# Shaping a nanobody against the flagellar protein FliS

The surface this nanobody covered lay at the amino-terminal end of FliS, a flagellar protein from Sphingomonadales. It comprised a short loop, the helix that follows it and a few helical residues from further along the chain.

Target sequence: MEGASPHRLVSILYEELQNALAGAIRAREGGQDVAANSQMARAKSILAALEAGLDFDRGGTLATTLCGIYRAMQRQLANTPNDVEKLNEVRSGVANLAESWRALVA

Starting nanobody: QVQLVESGGGLVQAGGSLRLSCAASRSTISLYLMGWYRQAPGKQRELVADILDSGRIRYADSVKGRFTIARDNAKNTAYLQMNSLKPEDTAVYYCNAATLRGGILNLWGQGTQVTVSS

The predicted pose of the binder on its target:
């Protein structure tokens, strides 16, 4: 018996990932590195959970595609954690995922 | 591993109040999301309210202004204060929680009956 549907949980995580990335960007722009690192840690934790939650047996091609996207985002956050432009690129990517995800099952 | 223990259901007159509690069996585990769903006979289970570890809250439109959700992170416990109860609130209320440890793990309570008589 599932309470929060998988679709709803992923939607929540996309929103929170967007919030964490926005918080990291604002903190970097303000020179607040400790706050930025905290928001980055939350973003990385969310991405790791999204990747680990993928169901390759049931999700097929979509699961494979999302896995690649989540791993690419994780690599970008790890490689350029202080680069606001690169963080904005990841944030835009998450926004696109969230929009597409909402439209699929709405 | 982690179990959710619910309490607080029962029979109440319309206009009355009830307070539901849901405690996680382990106080050291981090719960990302806690909340309640309800299911009336013959109906689909629906979200009532949930609350993130950050404090961010969502309510179903049908309960806004009447129900209040809160959590005590130190006790890994969530509370649902239900005021101005109506007969249409009659349902089994299920506690739900999620953790982000090794993926997304979804947890459920056993359910508690809430009956609102007119």
């Amino acid at each position: 018996m599932e309470g929060a549907s998988p679709h709803r949980l992923v939607s929540i995580l996309y929103e929170e990932l967007q919030n964490a990335l926005a918080g990291a960007i604002r903190a970097r722009e303000g020179g607040q590195d400790v706050a930025a690192n905290s928001q980055m840690a939350r973003a990385k934790s969310i991405l790791a959970a999204l990747e680990a939650g993928l169901d390759f047996d049931r999700g097929g091609t979509l699961a494979t595609t999302l896995c690649g996207i989540y791993r690419a985002m994780q690599r970008q956050l790890a490689n350029t954690p202080n680069d606001v432009e690169k963080l904005n690129e990841v944030r835009s990517g998450v926004a696109n995922l969230a929009e597409s995800w909402r439209a699929l099952v709405a | 591993q982690v179990q959710l223990v619910e309490s607080g259901g029962g029979l109440v007159q319309a206009g009355g109040s009830l307070r539901l509690s849901c405690a996680a069996s382990r106080s050291t585990i981090s719960l990302y999301l806690m909340g309640w769903y309800r299911q009336a006979p013959g109906k689909q289970r629906e979200l009532v309210a949930d609350i993130l570890d950050s404090g961010r809250i969502r309510y179903a439109d049908s309960v806004k202004g009447r129900f209040t959700i809160a959590r005590d992170n130190a006790k890994n416990t969530a509370y649902l204060q239900m005021n101005s109860l109506k007969p249409e609130d009659t349902a089994v209320y299920y506690c739900n929680a999620a953790t982000l440890r090794g993926g997304i793990l979804n947890l459920w309570g056993q359910g508690t009956q809430v009956t609102v008589s007119s």

Numbering runs sequentially along each chain, not by an antibody scheme. At the start, the nanobody's CDR2 formed salt bridges with Arg8, Glu15, Glu16 and Arg42 of FliS. CDR1 and CDR3 between them covered the target's Leu9, Leu13 and Ala49, while framework residues met its terminal loop.

All structures and binding effects here were computed, with a model scoring each interface, and none was measured. A script chose the mutations, building each mutant on the running best.

## 1. I104F

The first mutant, I104F in CDR3, was inferior to the starting design by the score. Ile104 had rested against Leu13 and Ala49 of FliS, and with phenylalanine the model could no longer place the nanobody reliably. Both side chains are hydrophobic, so perhaps the larger ring fitted poorly among these particular neighbours.

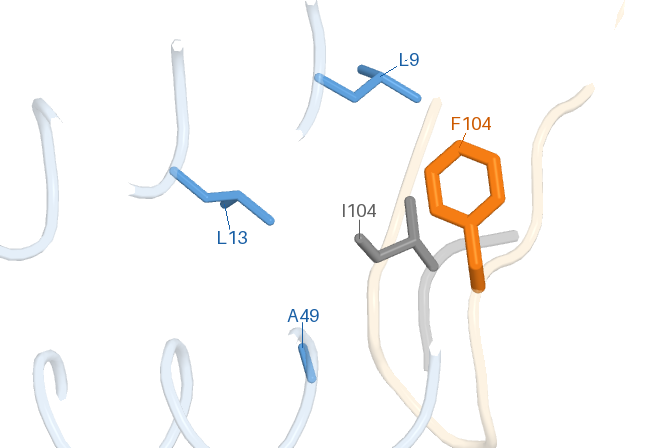
I104F, laid onto the earlier pose near FliS Leu9, Leu13 and Ala49, with the old side chain gray, the new one orange and target residues blue. Throughout, dashed lines are the polar contacts of just the one model drawn; some don't hold up in repeat predictions, and the text doesn't count them.

## 2. Y32H, S54N, R58V

With Y32H in CDR1 and S54N and R58V in CDR2, the modelled interaction got weaker. Tyr32 had covered the target's Leu13, Ser54 had grazed its Glu16 and Arg42, and Arg58 had paired with its Glu15. No dependable pose emerged, and the blame could not be divided among the three. The starting design stayed.

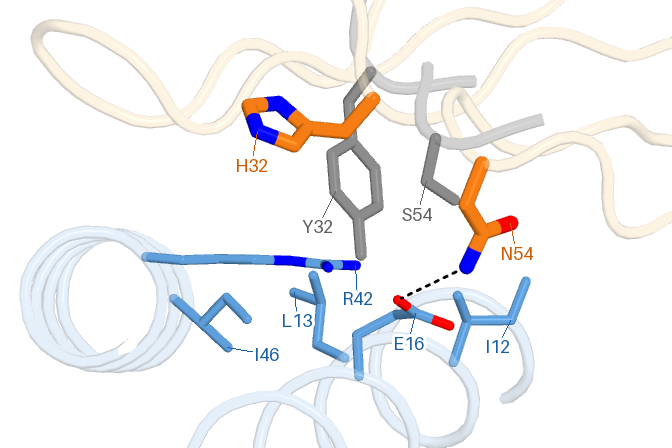
Y32H and S54N, with FliS Ile12, Leu13, Glu16, Arg42 and Ile46.

## 3. R56Y, R58Y, N96W

Combining R56Y and R58Y in CDR2 with N96W in CDR3 left the score about level. The nanobody, however, had moved. Both arginines had formed salt bridges with the target's Glu15, and Asn96 had brushed its Ala4. Now Tyr56 lay on FliS Asn79 and Thr80, Tyr58 skimmed Arg71 and Arg75, and Trp96 met Thr65, Gly68 and Ile69. A similar score thus concealed a different pose, and the mutant was not kept.

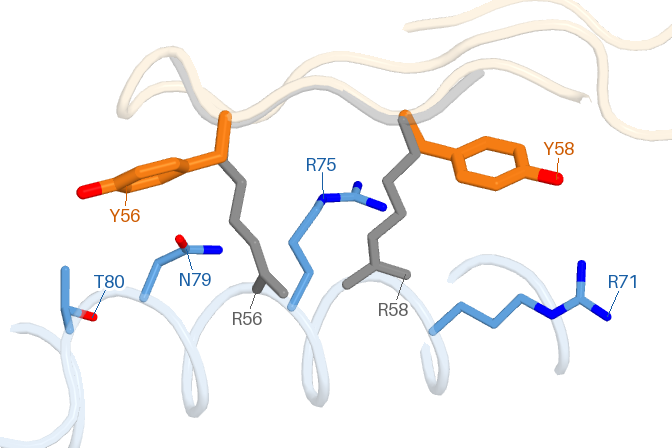
R56Y and R58Y, with the old binder laid onto the new pose beside FliS Arg71, Arg75, Asn79 and Thr80.

## 4. A98L

A98L, in CDR3, proved far inferior by the score. Ala98 had only just reached the target's Leu9, and the leucine mutant had no reliable placement. The loop as it then stood may have had trouble accommodating a longer side chain, though no contacts were available to show this.

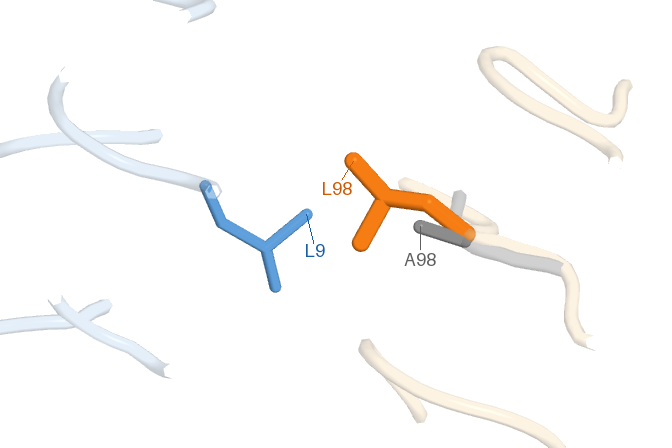
A98L, laid onto the earlier pose beside FliS Leu9.

## 5. R58A

Trimming a CDR2 side chain through R58A weakened the modelled interaction. Arg58 had a mixed environment, attracted to the target's Glu15 but close to the like charge of its Arg8. Alanine removed both effects, and the pose became uncertain. A lone methyl group may have offered too little in exchange.

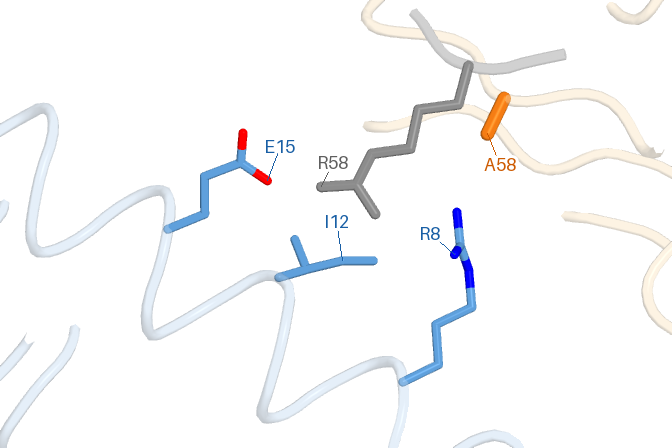
R58A, with FliS Arg8, Ile12 and Glu15.

## 6. N96D

N96D, at the base of CDR3, made the modelled interaction much weaker. Asn96 had made only glancing contact with the target's Ala4, yet the aspartate mutant could not be placed with confidence. A charge is costly to bury without a partner, but the contacts did not establish that as the cause.

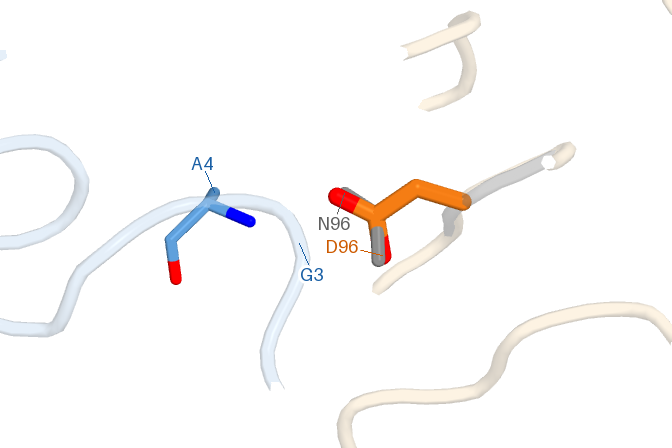
N96D, laid onto the earlier pose near FliS Gly3 and Ala4.

## 7. D53E

By the score, the CDR2 mutant D53E was inferior. Asp53 had formed a salt bridge with Arg42 of FliS. Glutamate kept the charge and added one methylene, but no convincing pose remained, suggesting that reach mattered as well as charge. The starting design was still the running best.

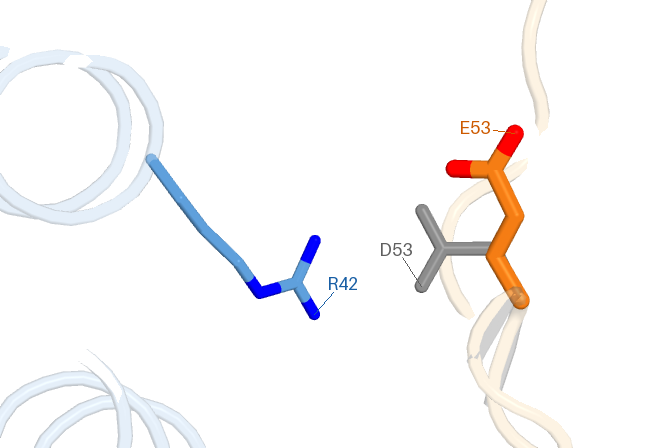
D53E, laid onto the earlier pose beside FliS Arg42.

## 8. Y32F, I104F, N106G

Under Y32F in CDR1 with I104F and N106G in CDR3, the modelled interaction got stronger, giving a new running best. Where Tyr32 had covered only the target's Leu13, Phe32 also reached Ile12 and Glu16. Phe104 spread across FliS Leu9, Val10, Leu13, Leu50 and Gly53. Gly106 gave up asparagine's hydrogen bond to the target's Ala4 backbone, and the binder's Leu100 left Leu13.

The broader nonpolar contact plausibly outweighed these losses. Since I104F alone had been inferior, its effect evidently depended on one or both companions.

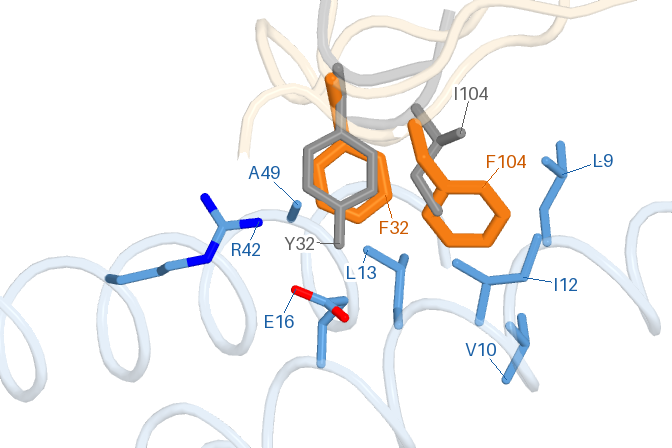
I104F and Y32F, with FliS Leu9, Val10, Ile12, Leu13, Glu16, Arg42 and Ala49.

## 9. S54K

S54K in CDR2 made no real difference to the score. Ser54 had sat lightly against the target's Glu16 and Arg42. Lysine lay along Arg42 but brought two positive charges together, so added contact and repulsion may have cancelled. Serine was retained.

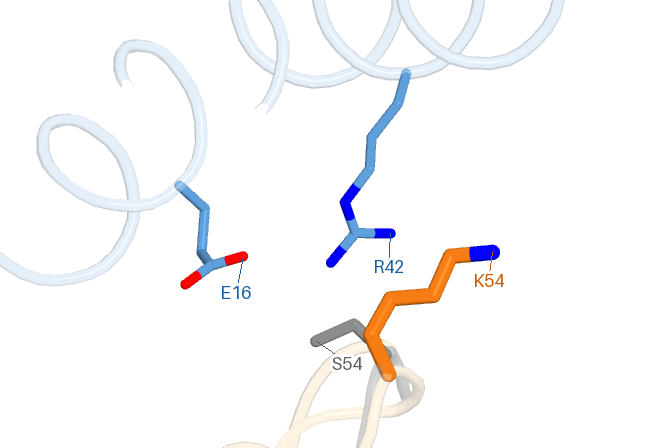
S54K, with FliS Glu16 and Arg42.

## 10. L52V, R58T, G106D

The mutant carrying L52V and R58T in CDR2 and G106D in CDR3 was superior by the score and became the running best. Val52 kept leucine's contact with the target's Glu16 but lost Ile12. Thr58 gave up the salt bridge to FliS Glu15 and settled against Arg8 without a competing charge. Asp106 grazed the target's Ala4, where glycine had grazed Leu9.

Elsewhere, the binder's Ser54 gained a hydrogen bond to Glu16 as its Arg56 lost a salt bridge there, and Phe104 left the target's Val10. Relief of repulsion may have helped, though it had not sufficed with alanine at 58, and no single mutation could be credited.

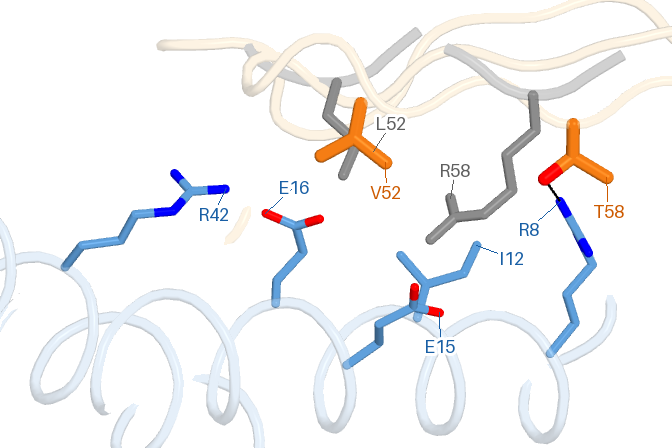
L52V and R58T, with FliS Arg8, Ile12, Glu15, Glu16 and Arg42.

## 11. R56F, T58R, F104G

R56F and T58R in CDR2, joined by F104G in CDR3, weakened the modelled interaction sharply. Arg56 had paired with the target's Glu15, Thr58 had leaned on its Arg8, and Phe104 had covered its Leu13, Ala49, Leu50 and Gly53. The mutant had no trustworthy pose. Losing a salt bridge, restoring a like charge and deleting a ring could each have contributed, and all were discarded.

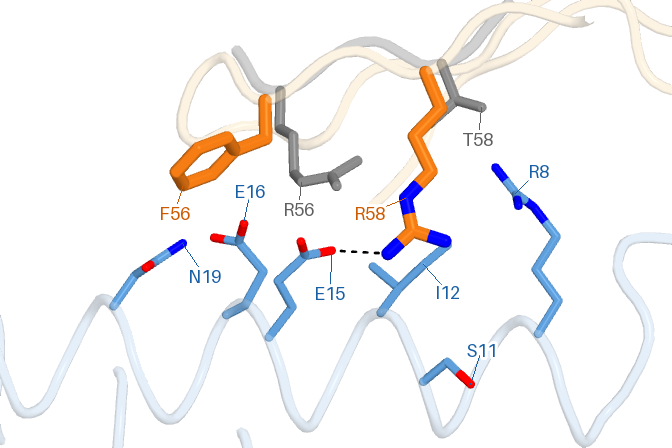
T58R and R56F, with FliS Arg8, Ser11, Ile12, Glu15, Glu16 and Asn19.

## 12. A98L

A98L, now made on mutant 10, was superior by the score and was carried forward. Leucine turned alanine's marginal contact with the target's Leu9 into proper hydrophobic packing, although the binder's Leu33 lost touch with FliS Ile12. This same mutation had been far inferior in the starting design. The intervening changes, including those at nearby CDR3 positions 104 and 106, may have made room for it.

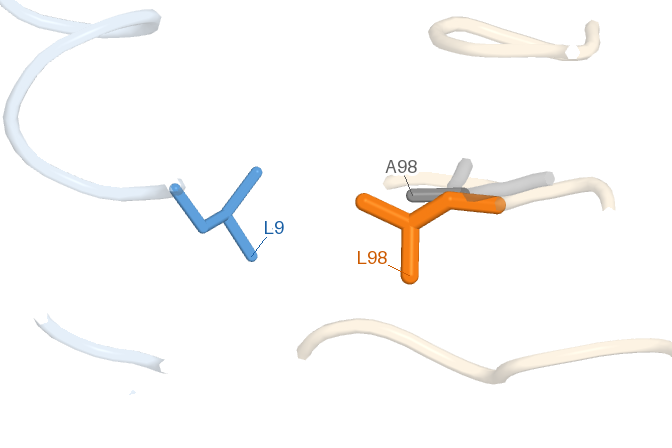
A98L, with FliS Leu9.

## 13. S54Y

The modelled interaction became much weaker with S54Y in CDR2. Serine's hydrogen bond to the target's Glu16 was replaced by a ring lying against its Arg42. The binder's Asp53 was no longer close to the like charge of Glu16, but this did not compensate. The small hydroxyl's bond had probably become valuable since the lysine mutant, which had no such bond to lose. Ser54 stayed.

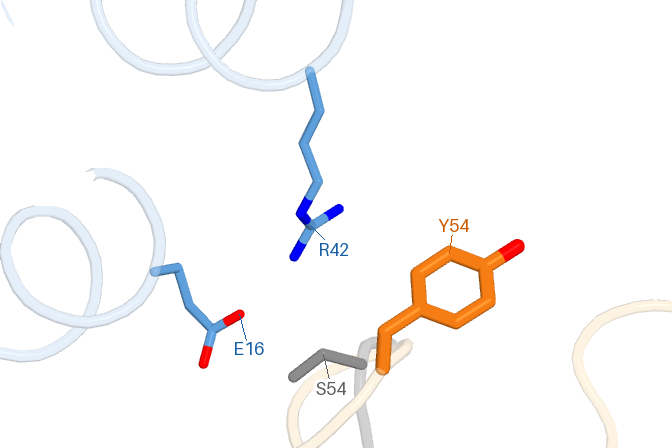
S54Y, with FliS Glu16 and Arg42.

## 14. F104R

Changing CDR3 by F104R strengthened the modelled interaction, and this mutant took over as the running best. Phe104 had been lying on the target's Leu9, Leu13, Ala49 and Gly53. Arginine kept Leu9 but reached toward the terminal loop, forming a salt bridge with FliS Glu2 and a hydrogen bond to the Ala4 backbone.

The binder's Asp106 also gained contact with Glu2, while its Trp108 lost that contact and Leu100 lost the target's Leu13. Arginine's nonpolar stem and charged tip seemingly let it serve both helix and loop.

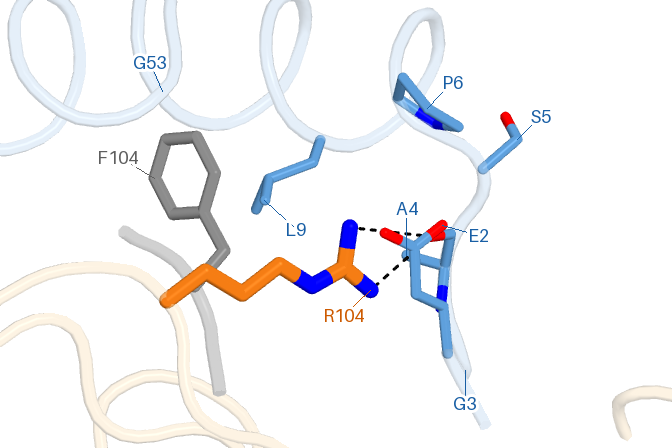
F104R, with FliS Glu2, Gly3, Ala4, Ser5, Pro6, Leu9 and Gly53.

## 15. L98F

L98F in CDR3 came out far inferior by the score and was dropped. Phenylalanine still lay against the target's Leu9, as leucine had. However, the binder's Arg104 shifted toward FliS Gly53 and lost its salt bridge with Glu2, and Tyr37 lost a hydrogen bond to the target's Gly3 backbone. The ring apparently disturbed its neighbours' hold on the loop.

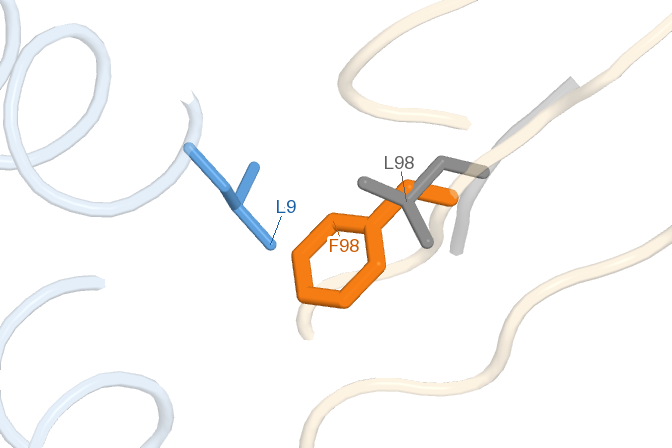
L98F, with FliS Leu9.

## 16. L33M

The score was essentially unchanged by L33M in CDR1. Leu33 had scarcely reached the target's Ala4 and Ile12. The longer, flexible methionine packed against Ile12, but the binder's Thr58 lost its packing with FliS Arg8. One contact seemed to offset the other, and leucine remained.

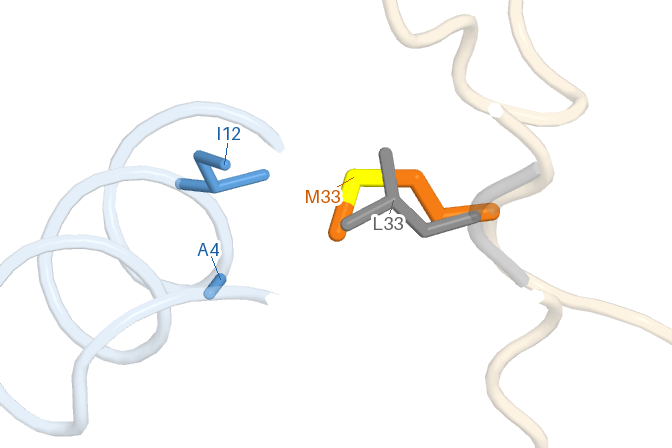
L33M, with FliS Ala4 and Ile12.

## 17. F32L, V52Y, S54T

With F32L in CDR1 and V52Y and S54T in CDR2, the modelled interaction got far weaker. Phe32 had spanned the target's Ile12, Leu13 and Glu16, while Val52 packed against that glutamate and Ser54 hydrogen-bonded to it. The model found no secure pose. Reshaping three neighbours of one target residue may have spoiled the fit, but their separate effects were unknown.

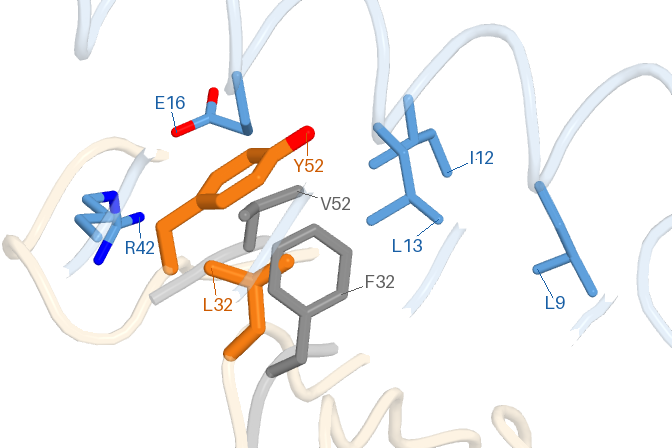
F32L and V52Y, with FliS Leu9, Ile12, Leu13, Glu16 and Arg42.

## What FliS wants from a binder

The best design overall was mutant 14, which carried Y32F, L52V, R58T, A98L, I104R and N106D relative to the start. It was far superior to the starting design by the score, and its interface was predicted with confidence.

Final nanobody: QVQLVESGGGLVQAGGSLRLSCAASRSTISLFLMGWYRQAPGKQRELVADIVDSGRITYADSVKGRFTIARDNAKNTAYLQMNSLKPEDTAVYYCNALTLRGGRLDLWGQGTQVTVSS

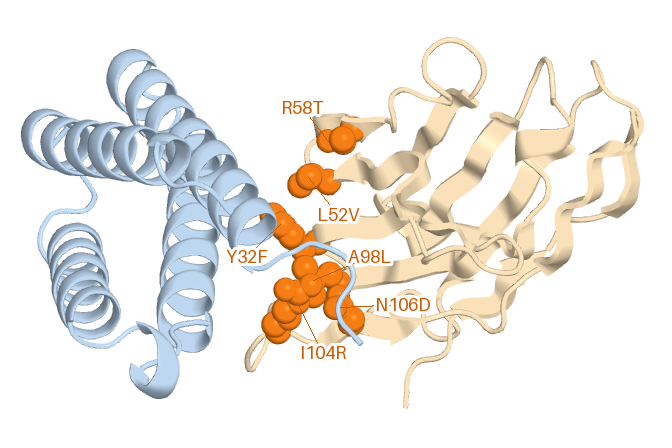
The final complex, with FliS pale blue, the nanobody pale orange and side chains that differ from the start as orange spheres.

On the exposed hydrophobic surface, the predictions favored an aromatic Phe32 over the target's Ile12 and Leu13, with aliphatic Leu98 and Leu100 against its Leu9 and Ala49.

Along the charged edge, they favored complementary partners: the binder's Asp50 for FliS Arg8, Asp53 for Arg42 and Arg56 for Glu15. Small neutral side chains filled in, with Val52 and Ser54 at the target's Glu16 and Thr58 hydrogen-bonding to its Arg8.

At the terminal loop, they favored Arg104 paired with the target's Glu2, alongside hydrogen bonds to the exposed backbone from the binder's Tyr37, Arg104, Asp106 and Trp108.

The predictions argued against rings at binder positions 54 and 98 and, at least in the starting design, against glutamate at 53, alanine at 58 and aspartate at 96. These preferences could depend on context, since A98L and I104F each weakened the modelled interaction at first and later formed part of a running best.